# Fitting a helical minibinder to cobalamin adenosyltransferase

The site on this bacterial cobalamin adenosyltransferase posed a problem of mixed chemistry. Its helices and loops present aromatic and aliphatic side chains close to arginines, an aspartate and exposed backbone groups, and a binder must pay for every polar group it takes out of water.

The effects described here come from a structural model, so both structures and outcomes are plausible predictions that no experiment has checked.

Target sequence: MRKTVTQHGIHWEAAHASARGAVKQAEALGIRINVAVCDAAGTPMAFLRMPGAPLHSITIAEDKAYTAAGFGLSTADWDQVVGGNQALRDGLSQRPRLVMLGGGLPVTAEGERIGGIGVSGGSEEEDERCGRAGLAAAGLE

Starting minibinder, 63 residues: SLTDAQRIKLFFNESMEATKGITDPAEIRREVERVARKYLEGAVDAQTRSNLIETVIAVIKGR

The two are predicted to dock like this:
Amino acid sequence: MRKTVTQHGIHWEAAHASARGAVKQAEALGIRINVAVCDAAGTPMAFLRMPGAPLHSITIAEDKAYTAAGFGLSTADWDQVVGGNQALRDGLSQRPRLVMLGGGLPVTAEGERIGGIGVSGGSEEEDERCGRAGLAAAGLE
Amino acid sequence: SLTDAQRIKLFFNESMEATKGITDPAEIRREVERVARKYLEGAVDAQTRSNLIETVIAVIKGR
Repeated sequence: MRKTVTQHGIHWEAAHASARGAVKQAEALGIRINVAVCDAAGTPMAFLRMPGAPLHSITIAEDKAYTAAGFGLSTADWDQVVGGNQALRDGLSQRPRLVMLGGGLPVTAEGERIGGIGVSGGSEEEDERCGRAGLAAAGLE
Repeated sequence: SLTDAQRIKLFFNESMEATKGITDPAEIRREVERVARKYLEGAVDAQTRSNLIETVIAVIKGR
């Protein structure tokens, strides 16, 4: 019987660099975001709020990061997963903290998922761009 | 070959279908775990597989 597992999580320095990079991209786009980074277990590691970012985007950003870390899918990919199955979409929409809106990305290092990043405040495409720019700024994928 | 997103779609769809009419929680879990072995084994890590199983069970129970 196996009793333990080893799993790597994002370091807070990389989490902060990722969050800051996302904010820098949001500034360049002229939008105001919240960005959250969590580790592979979904534990908060970094959070930044731009002044004037929408209030409800705080928890949306956190839940996008949580969802991406937990399932290893971008939150935009859930559209493909549910497809035309309305019962599945309705049931998934009822799950706490499960977000099916683009802007959440899994964070990977050396083939291992080490966390998730979530961005909210712009369009889904803008939020995803900010998240990707944030990861690139930290040297992550 | 199938992407992870495609495998997860198949897992959800078959889990929902295979458990129609089943209300016994133990039977629901046995069916979902059977479908997970079919589509997810070797494709996703153990924590992701566990999260997917628990997520679809919660969806099924809320039907």

The binder met the target mainly through helices 1 and 3. Each round edited the best design so far, called the reference, and was compared with it. Target residues are marked as such; all others belong to the binder.

## 1. K9R

K9R left the modelled interface about as good as before. This helix 1 lysine had rested against target V81. Arginine kept that contact and added a hydrogen bond to the backbone of target Q80, while I8 lost touch with target L73. The starting design remained the reference.

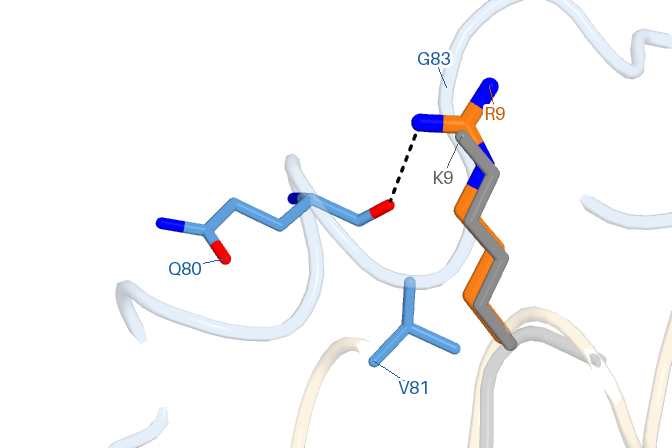
K9R beside target Q80, V81 and G83, with the old side chain gray, the new one orange and target residues blue. In every panel, a dashed line is a polar contact in that particular model; the discussion ignores those that don't recur across predictions.

## 2. N51Y

N51Y, in helix 3, was level with the reference by the score and was not kept. Asparagine had touched target F71 and hydrogen-bonded to the backbone of target G70. Tyrosine gave up the bond but lay against both residues, apparently an even exchange.

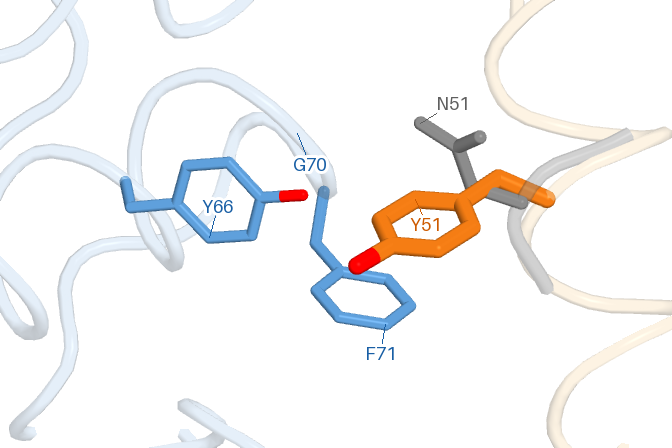
N51Y with target Y66, G70 and F71.

## 3. N51F

With N51F, the modelled interface deteriorated sharply. Phenylalanine lost the backbone bond and contacted target G70 and F71, just as tyrosine had, so the contacts do not explain the difference. The position may prefer a side chain with a polar tip.

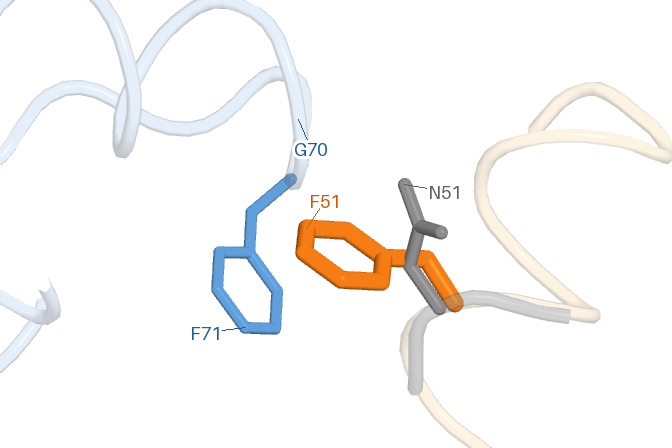
N51F with target G70 and F71.

## 4. A5E

A5E made no appreciable difference to predicted binding. The helix 1 alanine had only grazed target L73, Q80 and V81. Glutamate reached target D77, but brought two negative charges together, which may have cancelled any benefit of the added contact. Alanine stayed.

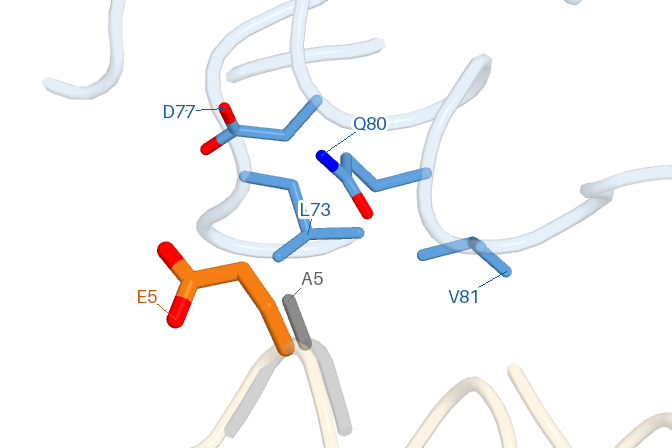
A5E with target L73, D77, Q80 and V81.

## 5. F12K

F12K was predicted to weaken binding greatly. From helix 1, the phenylalanine had nestled among target W78, V81, L88 and L92; with lysine there, the binder could not be placed reliably. The likely cause was the cost of replacing an aromatic ring with a charge in so hydrophobic a patch.

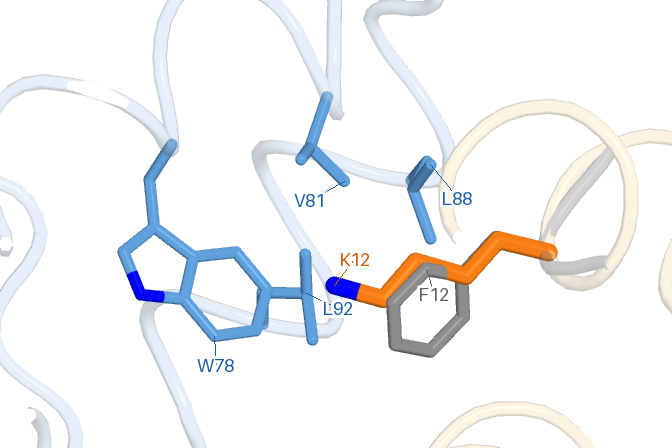
F12K with target W78, V81, L88 and L92, the variant superimposed on the reference pose.

## 6. T48V

The modelled interface improved with T48V, which became the reference. Threonine, in helix 3, had touched target F71 and hydrogen-bonded to target R113. Valine, nearly the same shape with a methyl in place of the hydroxyl, made van der Waals contact with both. Nonpolar packing here seems to have been worth more than the hydrogen bond.

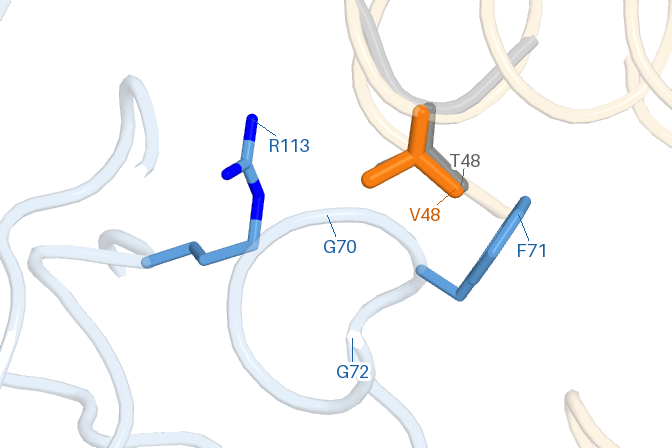
T48V with target G70, F71, G72 and R113.

## 7. A5H/F12K

A5H/F12K was far inferior by the score. Again no trustworthy pose emerged, so neither new side chain could be assigned contacts. F12K alone had done similar damage and was the probable cause, leaving the effect of the histidine unknown.

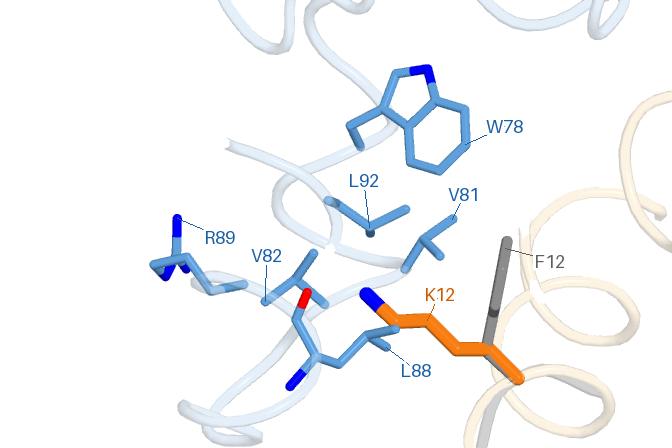
F12K with nearby target residues including W78, V81, L88 and L92, the variant superimposed on the reference pose.

## 8. L52M

L52M was predicted to strengthen binding and joined V48 in the reference. Both side chains reached from helix 3 to target F71, and the contact changes lay elsewhere. N13 gained a hydrogen bond to the backbone of target V81 and M16 reached target L88, while F12 lost target L92 and N51 lost target F71. The flexible methionine may have let the helices settle differently, though the contacts offer no single explanation.

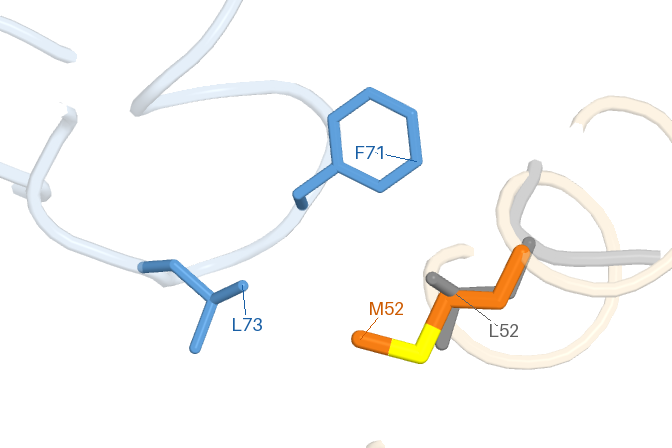
L52M with target F71 and L73.

## 9. V48H

V48H made the modelled interface deteriorate badly. Histidine retained valine's contacts with target F71 and R113, touched target G72, and hydrogen-bonded to target R113 and the backbone of target A69. Binder Q47 also reached that arginine. These additions do not account for the loss, but a larger, polar ring may have been costly to bury where compact valine fitted.

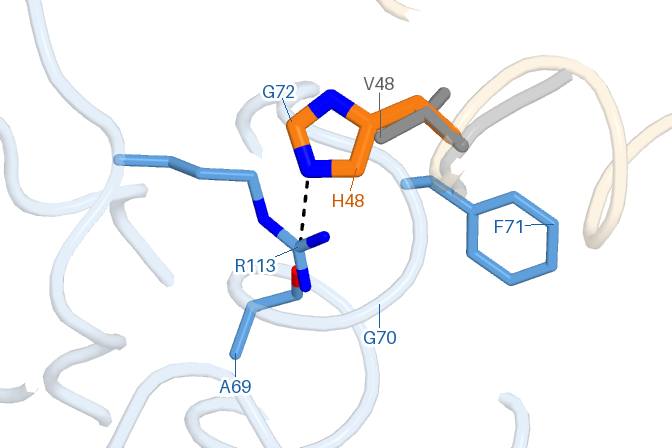
V48H with target A69, G70, F71, G72 and R113.

## 10. I8Y/V56A

I8Y/V56A was superior by the score, and both edits were carried forward. In helix 1, isoleucine had touched target L73; tyrosine spanned target L73 and V81 and hydrogen-bonded to the backbone of target F71. Position 56, in helix 3, made no persistent target contact before or after.

Elsewhere, A5 met target Q80, F12 regained target L92 and N51 regained target F71, while N13 lost its bond to target V81 and V59 lost contact with target R95. The tyrosine offers the more visible explanation, but neither edit was tested alone.

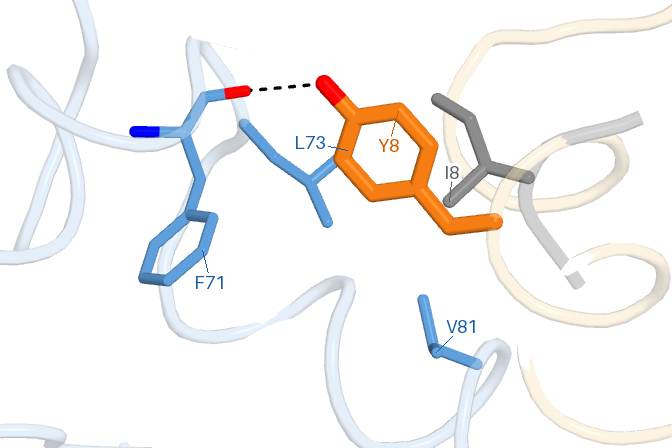
I8Y with target F71, L73 and V81.

## 11. T55K

Predicted binding weakened severely with T55K. The helix 3 threonine had sat against target F71, whereas lysine found no lasting partner. The binder shifted, separating F12 from target W78, M16 from target A87 and V48 from target R113. A long, charged side chain apparently could not be accommodated in the original arrangement.

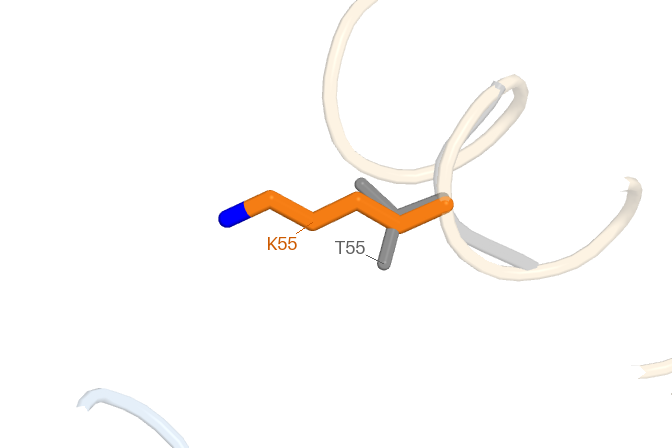
T55K, with the previous binder superimposed on the new pose and no target residue near enough to draw.

## 12. A5I/K9Y

A5I/K9Y proved inferior by the score. Isoleucine kept alanine's contact with target Q80 and added target D77, while tyrosine kept lysine's contact with target V81 and added target G83. Hydrophobic bulk may suit this partly polar stretch poorly, although the loss cannot be assigned to either edit.

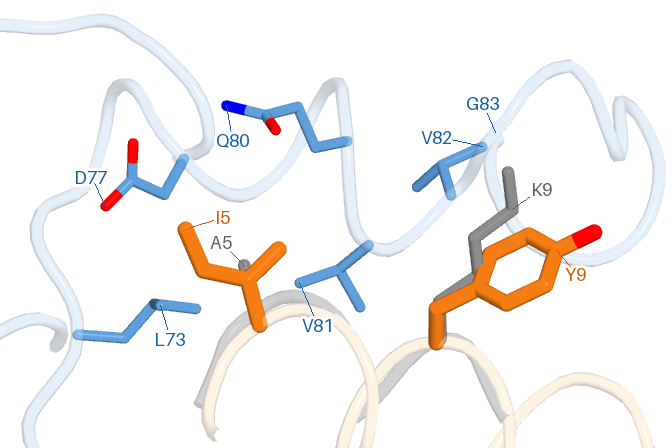
A5I/K9Y with target L73, D77, Q80, V81, V82 and G83.

## 13. M16R

The modelled interface deteriorated with M16R. Methionine, in helix 1, had covered target A87 and L88, but arginine only brushed the alanine. Its charged end probably favored solvent, leaving this nonpolar surface less well covered.

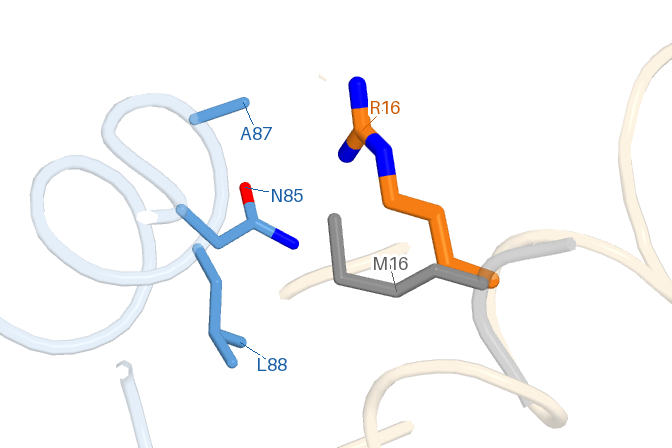
M16R with target N85, A87 and L88.

## 14. K9R/N51E

K9R/N51E left predicted binding essentially unchanged and was not adopted. Arginine again touched target V81 and bonded to the backbone of target Q80. Glutamate stayed against target F71 without asparagine's bond to target G70, and Q47 gained a hydrogen bond to target R113. As in rounds 1 and 2, neither backbone bond appeared decisive.

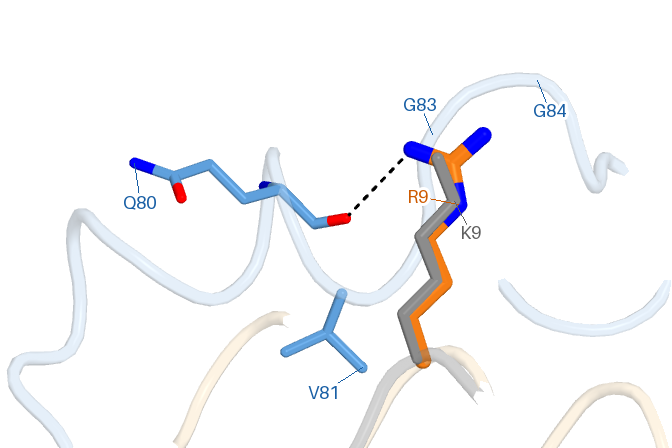
K9R with target Q80, V81, G83 and G84.

## 15. T55D

By the score, T55D was greatly inferior. Aspartate lost threonine's contact with target F71 and formed no stable replacement. The pose moved, taking F12 off target W78 and M16 off target A87 and L88. Since a short acid fared as poorly as a long base, length alone was unlikely to be the trouble.

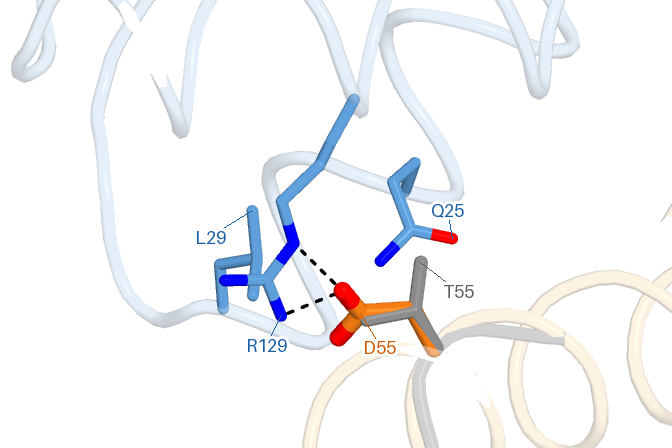
T55D with target Q25, L29 and R129, the previous binder superimposed on the new pose.

## 16. M16L/M52L

The modelled interface held roughly steady with M16L/M52L, and the reference kept both methionines. L16 retained target L88 but not target A87, while L52 still met target F71. Reversing the edit of round 8 might have been expected to cost something. Either L16 compensated or M52 mattered less after round 10; the pair could not distinguish these readings.

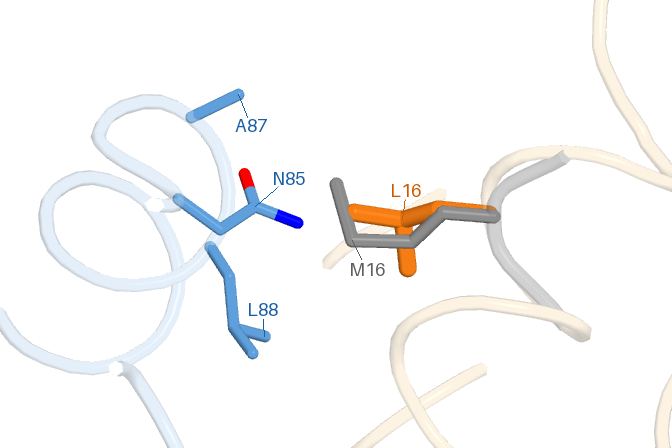
M16L with target N85, A87 and L88.

## 17. T55E

T55E was predicted to weaken binding by a wide margin. Glutamate preserved the contact with target F71 and even formed a salt bridge with target R95. However, F12 lost target W78, M16 lost target L88 and V48 lost target R113. The ion pair apparently could not repay the disturbed packing along both helices.

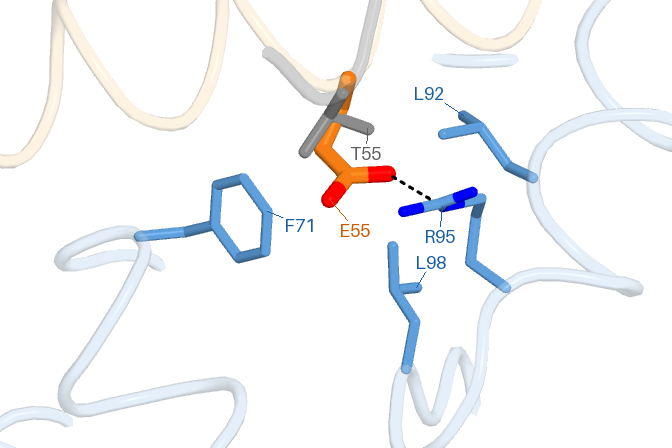
T55E with target F71, L92, R95 and L98.

## 18. Y8F

Y8F was about equal to the reference by the score, so tyrosine stayed. Phenylalanine kept the contacts with target L73 and V81 but could not bond to the backbone of target F71. This suggests that whatever position 8 contributed in round 10 came from the ring more than the hydroxyl.

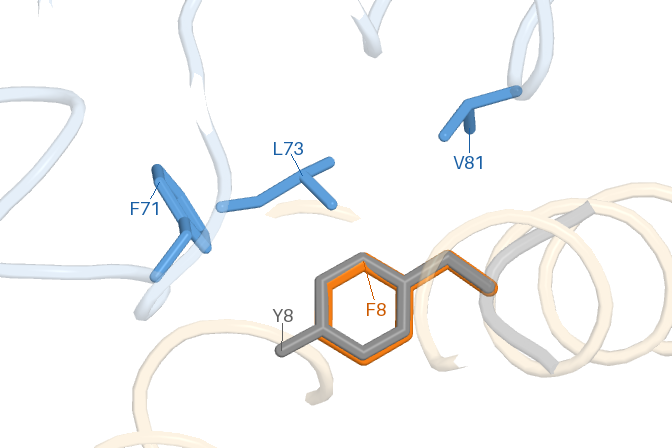
Y8F with target F71, L73 and V81.

## What this target asks of a binder

The best design was the reference established in round 10. It carried I8Y/T48V/L52M/V56A, was far superior to the start by the score, and had a confidently predicted interface.

Final sequence: SLTDAQRYKLFFNESMEATKGITDPAEIRREVERVARKYLEGAVDAQVRSNMIETAIAVIKGR

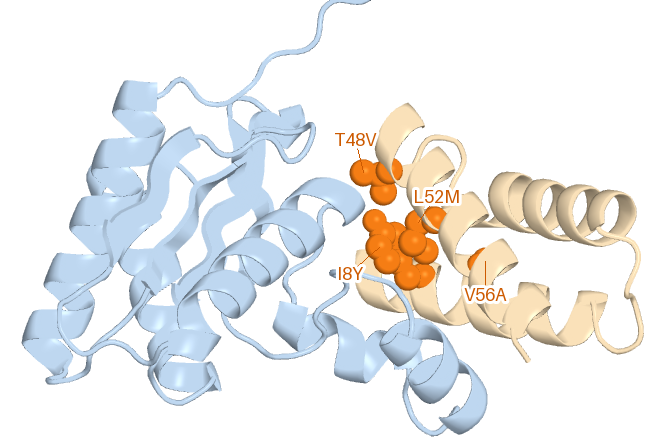
The whole final complex, with the target pale blue, the binder pale orange and side chains that differ from the start as orange spheres.

The predictions favored covering two largely nonpolar surfaces. On helix 1, this meant F12 among target W78, V81, L88 and L92, an aromatic ring at position 8 over target L73 and V81, and methionine, or possibly leucine, at position 16 against target L88. On helix 3, it meant surrounding target F71 with compact valine at 48, methionine or perhaps leucine at 52, and small, neutral threonine at 55. A56 accompanied a gain, but its own contribution remained unresolved.

Around this core, N13 hydrogen-bonded to target N85, D45 paired with target R113, A58 touched target R95, and V59 met target G91 and L92; none of these was edited. Positions 5, 9 and 51 tolerated some polar replacements without benefit.

The predictions argued against lysine at 12, arginine at 16, either charge at 55, histidine at 48, phenylalanine at 51, and hydrophobic bulk added at 5 and 9 together. Extra hydrogen bonds and salt bridges were poor guides to improvement, and the favored designs kept both helices seated on their hydrophobic patches.